The target is 7,8-dihydroneopterin aldolase from Bacteroidota.

Target sequence: MTSRIAIQNMQFHGFHGCLPEEAVIGTTYTVCVEFVFDIKTAAHNDSLEDTIDYGEVFDICKTVMLQRQKLIETVACKMFESLKKRFVMAQSIQLKLCKWHPPIDGPVEQACIILNT

Starting binder sequence: DDEEEEREFIRRSFKFLLKLIRLPLRRIVRIIEDAIDEEDDDDDDDDDDLERVMRAIIQELRQMKRYIKNFLKYVEKMEKEEKKRKKKKKHQ

Computed backbone of the complex, before any changes:
Amino acid sequence: MTSRIAIQNMQFHGFHGCLPEEAVIGTTYTVCVEFVFDIKTAAHNDSLEDTIDYGEVFDICKTVMLQRQKLIETVACKMFESLKKRFVMAQSIQLKLCKWHPPIDGPVEQACIILNT
Amino acid sequence: DDEEEEREFIRRSFKFLLKLIRLPLRRIVRIIEDAIDEEDDDDDDDDDDLERVMRAIIQELRQMKRYIKNFLKYVEKMEKEEKKRKKKKKHQ
């Protein structure tokens, strides 16, 4: 059995970006995290200690989001490394960080960074 | 001068705010248009559909509220700092 654990569309308000007005107003960011992780032991024992804690994933992402950066690439990389350090039991990790309404001349809804192990 | 730069920054920030608000407004319009089109169908579970529509609209409105709140906090900060500068110059 191959299994995945996904935490989808975690929403944050952040102040990242190179423009000064972004540091004042901020915008919405969404984070999706997916782990390839064998759930057999956790399902057998019915134990939170044997699985990936969704709340802990959210708290890690929140902590990184609170530190303003100029580049969303930096935010994504810091978040990804923190998740890798904490969840060594995951076979692989995918992170998708999207910035709402990037300051682009044109009708662009989101700019996203996608990282995989 | 510093006052002109502050005024220009506030103007740029307001334009940025308007850009941020435009998309939630378009989504709200689309949510309502879709709900009107579905109302013409013969459906039996209107209570769940109405609650879903209203929650989606509230989510978009909360997003707009957050953007406006952050801009207004900045404007209030600048007005307070302007009052401090005028008081210092008056006492020199």

Every structure and every verdict on binding here comes from computation, with no experimental measurement behind it.

We begin with F16I, in the binder's first helix, where the phenylalanine rests against the target's E21, E22 and I25. The modelled interaction gets weaker, and the variant cannot be placed on the target with confidence. Isoleucine is still hydrophobic, but it is smaller and branches close to the backbone, so it probably cannot cover the surface that the flat ring does. The starting design remains our template, the best design so far, on which the next swap is made.

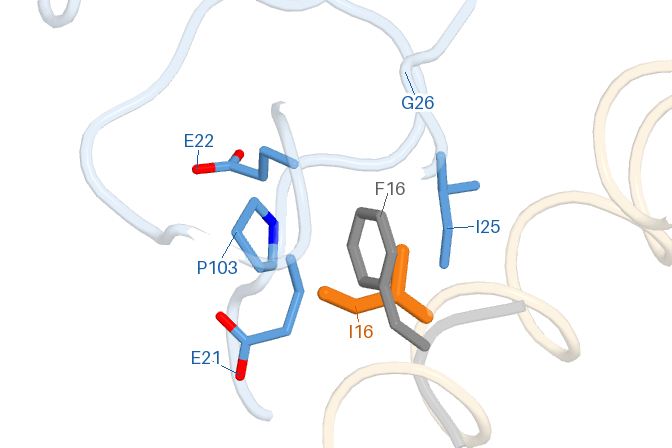
The binder's F16I swap near target E21, E22, I25, G26 and P103, with the old side chain gray, the new one orange and the target's residues blue. Each close-up shows one of several predicted models, with close polar atoms joined by dashes; the description keeps to bonds found in a majority of the models.

The second trial is S13T, on the same helix, where the serine only grazes target E21 and I25. This variant outperforms the template in silico by a wide margin. The threonine packs against target E21, V24 and I25, and binder L17 also reaches I25, although binder Y67 loses touch with target H13 and binder F71 with target I25. Threonine keeps the hydroxyl and adds just one methyl group, which seems to fill a small gap beside the target's hydrophobic side chains. We carry S13T forward.

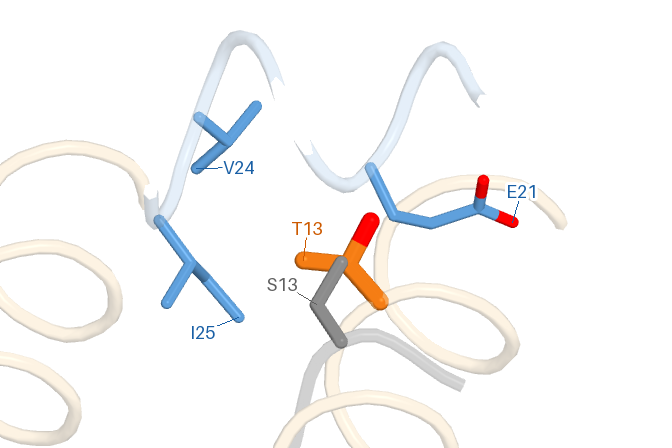
S13T on the binder, shown with target E21, V24 and I25.

Next come three swaps together, R26Q/Q59R/R66L. On the first helix, R26 brushes target G106 and P107, while on the second, Q59 brushes target Q11 and R66 lies against target H13. The prediction is essentially unchanged. Q26 makes no lasting contact, R59 packs on target W100, and L66 still meets H13. The swaps might offset one another, but it appears that position 66 can reach that histidine without a charge. We keep the template.

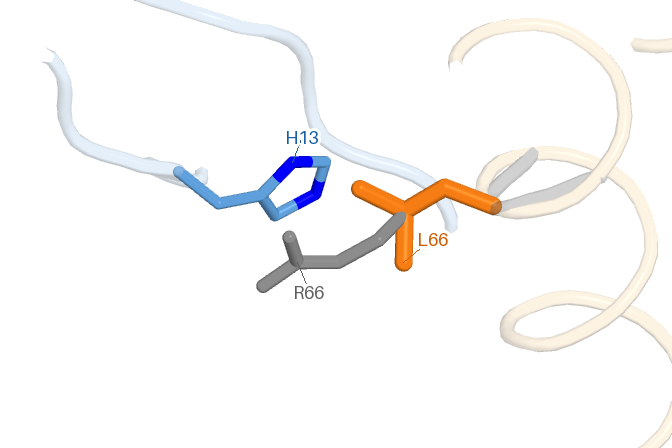
The binder's R66L swap beside target H13.

Now consider Y67N, on the second helix. This tyrosine packs against target I25, T27 and H101, and hydrogen-bonds to the latter two. The variant comes out far behind in the prediction, with no reliable binding arrangement. Asparagine can form hydrogen bonds too, but it likely lacks the reach and the broad surface needed to span those residues. The tyrosine stays.

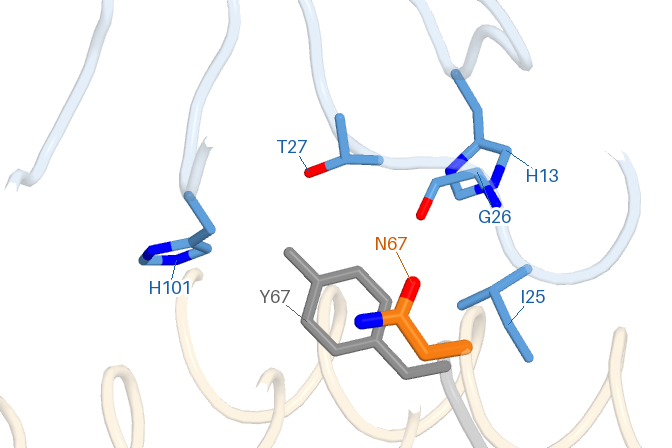
Y67N on the binder, with target H13, I25, G26, T27 and H101.

In the fifth trial, R27Y replaces a first-helix arginine that forms a salt bridge with target E109. In silico, the two designs are about level. The tyrosine packs against target H101 and E109 and hydrogen-bonds to the backbone of V108 and E109, while binder R12 gains contact with target E21. These new contacts plausibly make up for the lost charge pair, but the trade is only even and we do not adopt it.

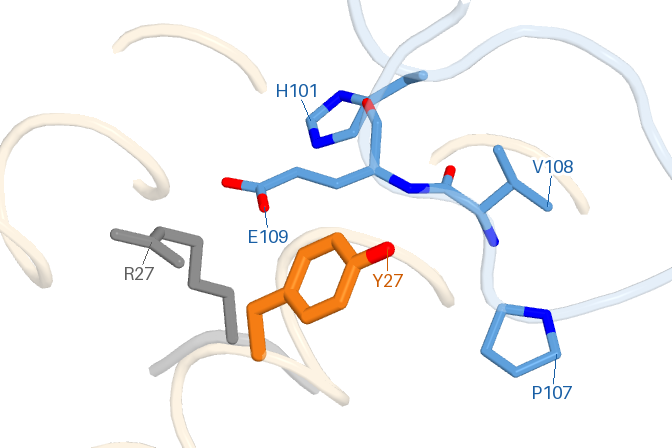
The binder's R27Y swap among target H101, P107, V108 and E109.

One helical turn along, R30L removes another arginine paired with target E109. The modelled interaction holds steady. The leucine finds no regular partner, and elsewhere binder Y67 regains its packing on target H13. This salt bridge looks dispensable, perhaps because R27 is still there to meet the same glutamate. The template is unchanged.

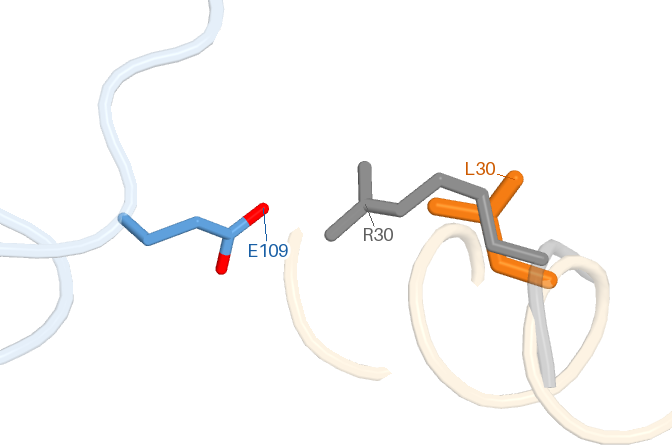
R30L on the binder, next to target E109.

Then we have P24A. The proline sits within the first helix and packs on target H101. Here the modelled interaction gets stronger. The alanine hardly reaches H101, binder Q59 now packs on target W100, and binder F16 loses contact with target P103. Those changes do not obviously explain a gain. A likelier reason is that proline disrupts a helix's backbone hydrogen bonding, and replacing it lets the helix sit more comfortably. P24A joins the template.

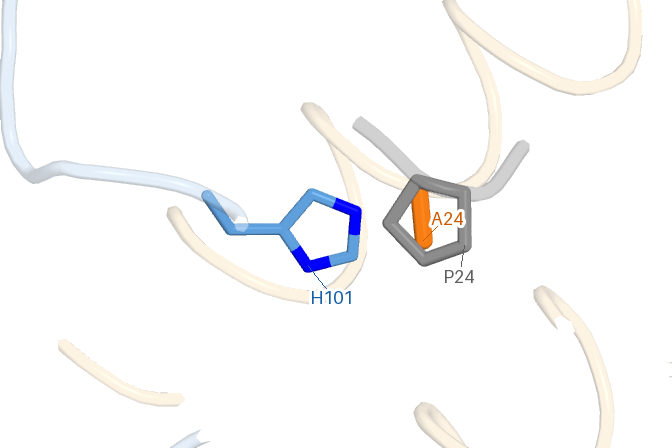
The binder's P24A swap beside target H101.

The eighth trial, F9R, takes us to the start of the first helix, where the phenylalanine covers target P20, E21 and V24. This design underperforms in silico. You might expect arginine to pair with E21, but it settles on no target residue at all. The proline and valine apparently suit a nonpolar ring better than a flexible, charged chain, so F9 stays.

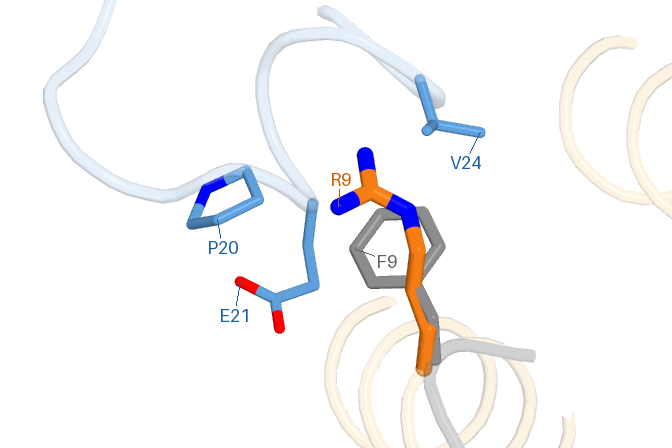
F9R on the binder, with target P20, E21 and V24.

K90H changes a lysine at the far end of the second helix, which has no regular contact with the target. The prediction hardly moves. The histidine makes no such contact either, as we would expect for a position outside the interface. A hydrogen bond appears between binder R66 and target H13 without a noticeable benefit, and we keep the template.

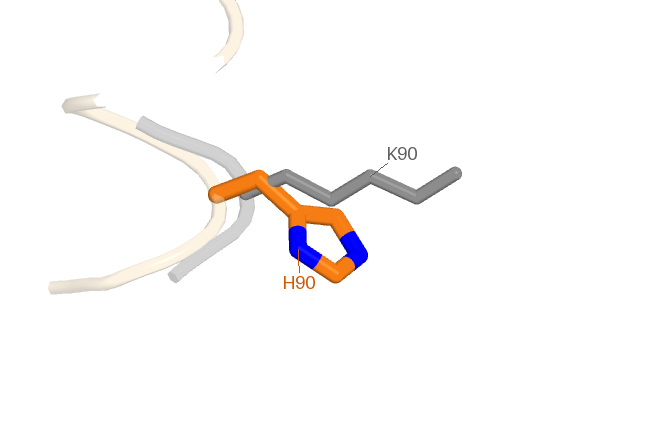
The binder's K90H swap, with no target residue near enough to draw.

The tenth trial combines L23K/A24N/R66I. Beforehand, L23 packs on target H101, A24 just brushes it, and R66 packs on target H13. The combination comes out ahead in the prediction. K23 keeps the packing on H101 and adds hydrogen bonds to the backbone of target P102, I104 and G106. N24 still only brushes H101, and I66 still meets H13. Elsewhere, binder R27 gains packing on target H101 and binder Q63 on target T28 and W100, while binder Y67 loses its contacts with H101 and its hydrogen bond to T27.

Lysine offers an appealing explanation, since its carbon chain can lie along the histidine while its amino group reaches the loop's backbone carbonyls. But no swap is tested alone, so the credit belongs to the set, and all three enter the template.

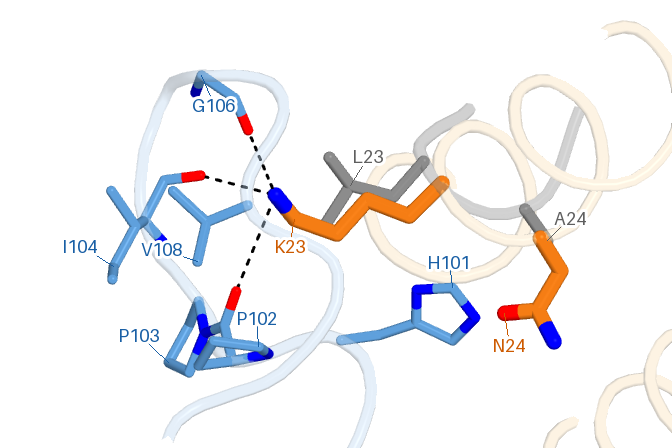
The binder's L23K/A24N swaps, with target H101, P102, P103, I104, G106 and V108.

Now for D45P/Q63N/Y74F. D45 lies in the loop between the binder's helices, without a steady target partner. On the second helix, Q63 hydrogen-bonds to target T28 and packs on T28 and W100, and Y74 rests on target V24. With these swaps the modelled interaction weakens. P45 stays clear of the target, and F74 keeps V24. The shorter N63 holds on to T28 and adds a hydrogen bond to target Q11, but no longer reaches W100. Binder Q59 also loses W100, though binder R27 picks it up, and binder K23 loses its bond to target G106. Poorer coverage of the tryptophan may matter, but we cannot separate that from a stiffer loop or the missing hydroxyl at 74. None of the three is kept.

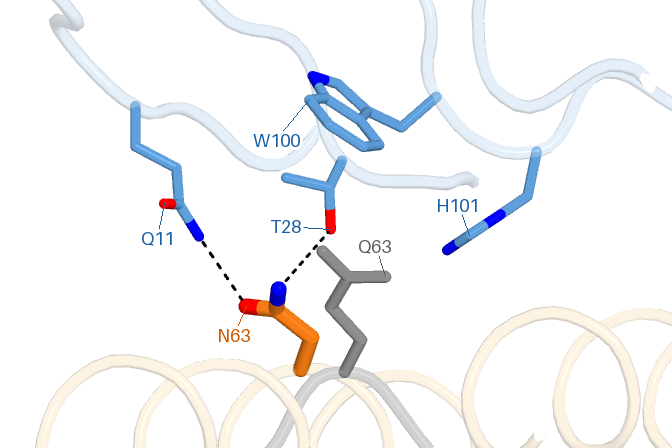
Q63N on the binder, among target Q11, T28, W100 and H101.

K86A shortens a lysine late in the second helix that has no lasting contact with the target. The result is a tie in silico. Alanine is likewise out of contact, so this side chain probably has little to do with recognition. The template stands.

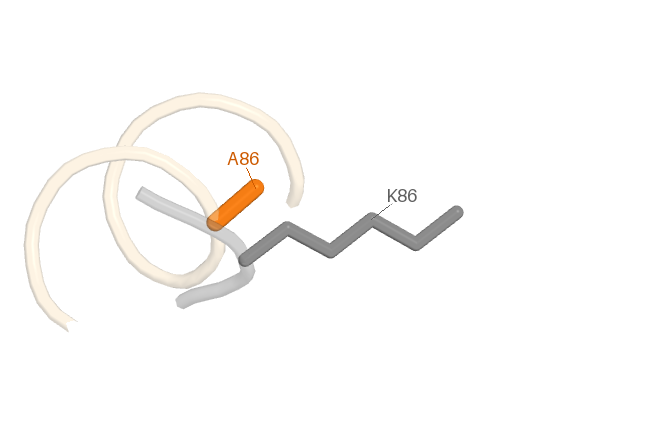
The binder's K86A swap, with no target residue close enough to show.

In trial thirteen, E60L replaces a second-helix glutamate that hydrogen-bonds to target H101. The variant falls behind in the prediction. Leucine cannot make that bond and finds no other partner. Binder L20 and N24 pick up contacts with H101, but binder K23 loses its bonds to target I104 and G106, and binder F16 loses target L19. The glutamate may help hold the histidine's loop in register with the binder, and we retain it.

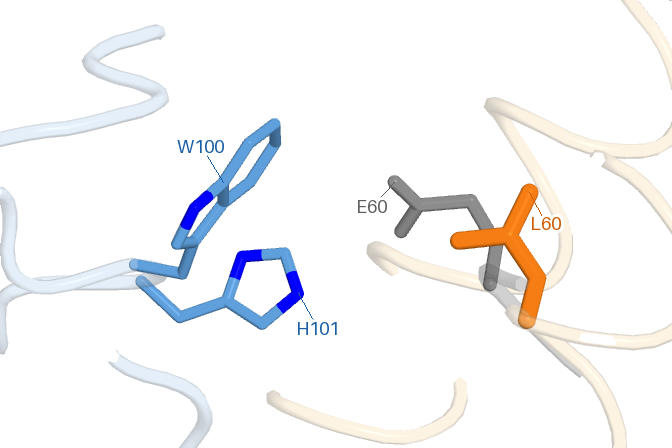
E60L on the binder, beside target W100 and H101.

Next is R12H/K23D/E60Y. In the template, first-helix R12 forms a salt bridge with target E21, K23 engages target H101 and the backbone just beyond it, and E60 hydrogen-bonds to H101. The modelled interaction gets much weaker. H12 only skims E21, D23 has no steady partner, and Y60 packs on target W100 instead. Binder R30 also loses its salt bridge to target E109. Aspartate is short and cannot donate hydrogen bonds to carbonyls, so it seems a poor stand-in for lysine. Still, several polar contacts vanish together and the blame cannot be divided. We stay with the template.

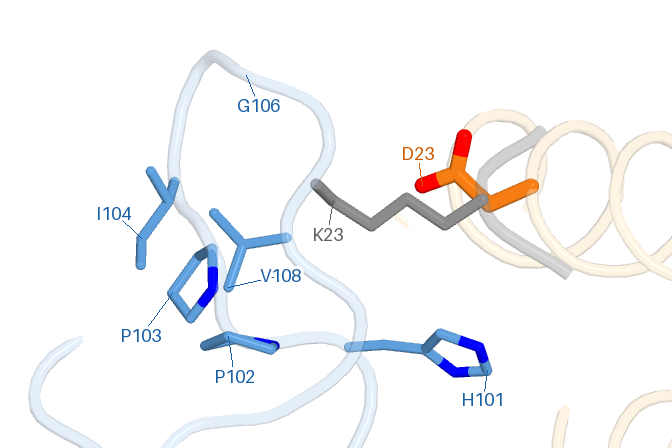
The binder's K23D swap, with target H101, P102, P103, I104, G106 and V108.

D41A removes a charge from the binder's connecting loop, where the aspartate has no regular target contact. Predicted binding stays about the same. The alanine makes no contact either, which suggests that this one acidic side chain is incidental to the interface. The swap is not carried forward.

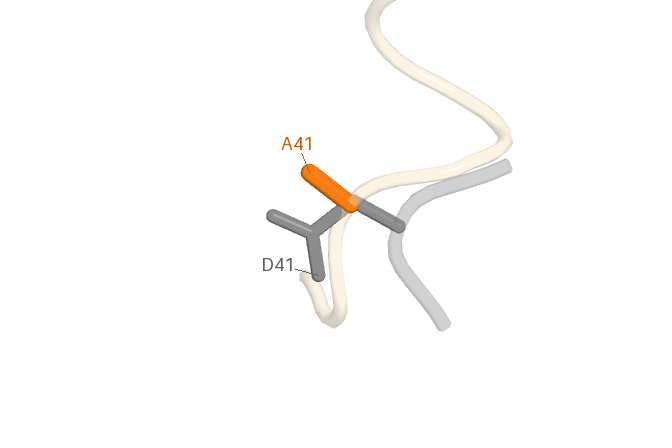
D41A on the binder, with no target residue within drawing range.

Trial sixteen is K23S/Y67L/Y74F. K23 has its packing on target H101 and its backbone hydrogen bonds, Y67 now spans target H13, I25 and T27, and Y74 sits on target V24. This set underperforms the template in silico. S23 still touches H101 but makes none of the backbone bonds, L67 keeps only I25, and F74 keeps V24. Lost reach at 23 and 67 is a reasonable explanation, in line with the other short side chains tried there, though this trial isolates neither. The template stays.

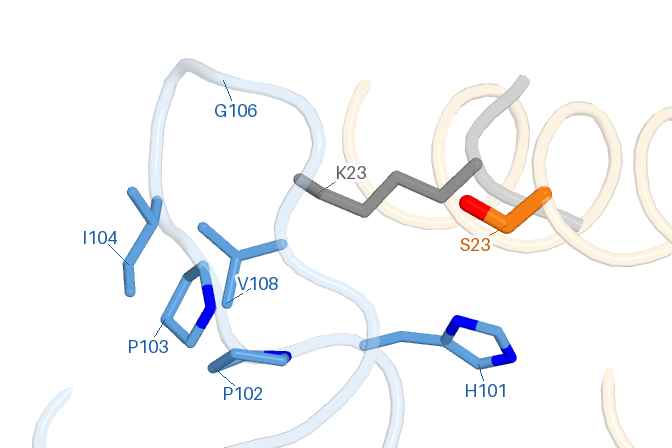
The binder's K23S swap, shown against target H101, P102, P103, I104, G106 and V108.

The best design overall is therefore the one from the tenth trial, which differs from the start by S13T/L23K/P24N/R66I. It comes out far ahead of the starting design in the prediction, and its interface is modelled with confidence.

Final binder sequence: DDEEEEREFIRRTFKFLLKLIRKNLRRIVRIIEDAIDEEDDDDDDDDDDLERVMRAIIQELRQMKIYIKNFLKYVEKMEKEEKKRKKKKKHQ

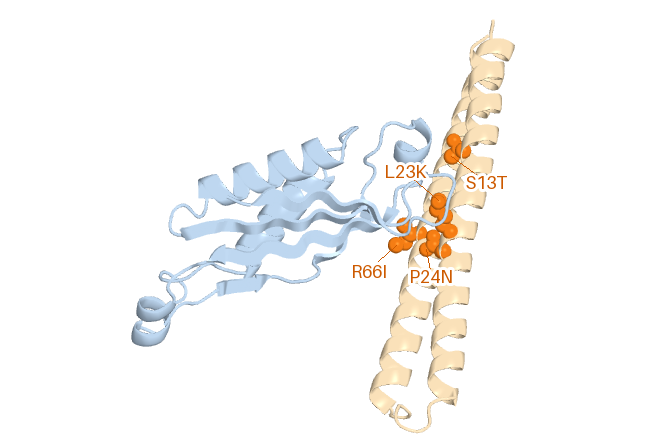
The whole final complex, with the target pale blue, the binder pale orange and the side chains that differ from the start as orange spheres.

So what does this target want from a binder? Over the target's stretch from L19 to I25, the predictions favor close nonpolar packing, with phenylalanines at binder positions 9 and 16 and a threonine at 13, supported by L17, F71 and Y74. They favor a tyrosine at binder 67 to span target H13, I25 and T27, with N70 hydrogen-bonding nearby and a hydrophobic residue tolerated at 66.

Around target W100, H101 and the loop that follows, the predictions lean toward polar side chains with reach: glutamate at binder 60 and, on evidence from combined swaps only, lysine at 23 and glutamine at 63. The binder's arginines at 27 and 30 pair with target E109, but either can be replaced on its own, and the tested positions in the binder's loop and tail offer no clear gain. What the predictions advise against is a proline at binder 24, giving up the rings at 9, 16 or 67, and losing the hydrogen bonds to the target's H101 loop.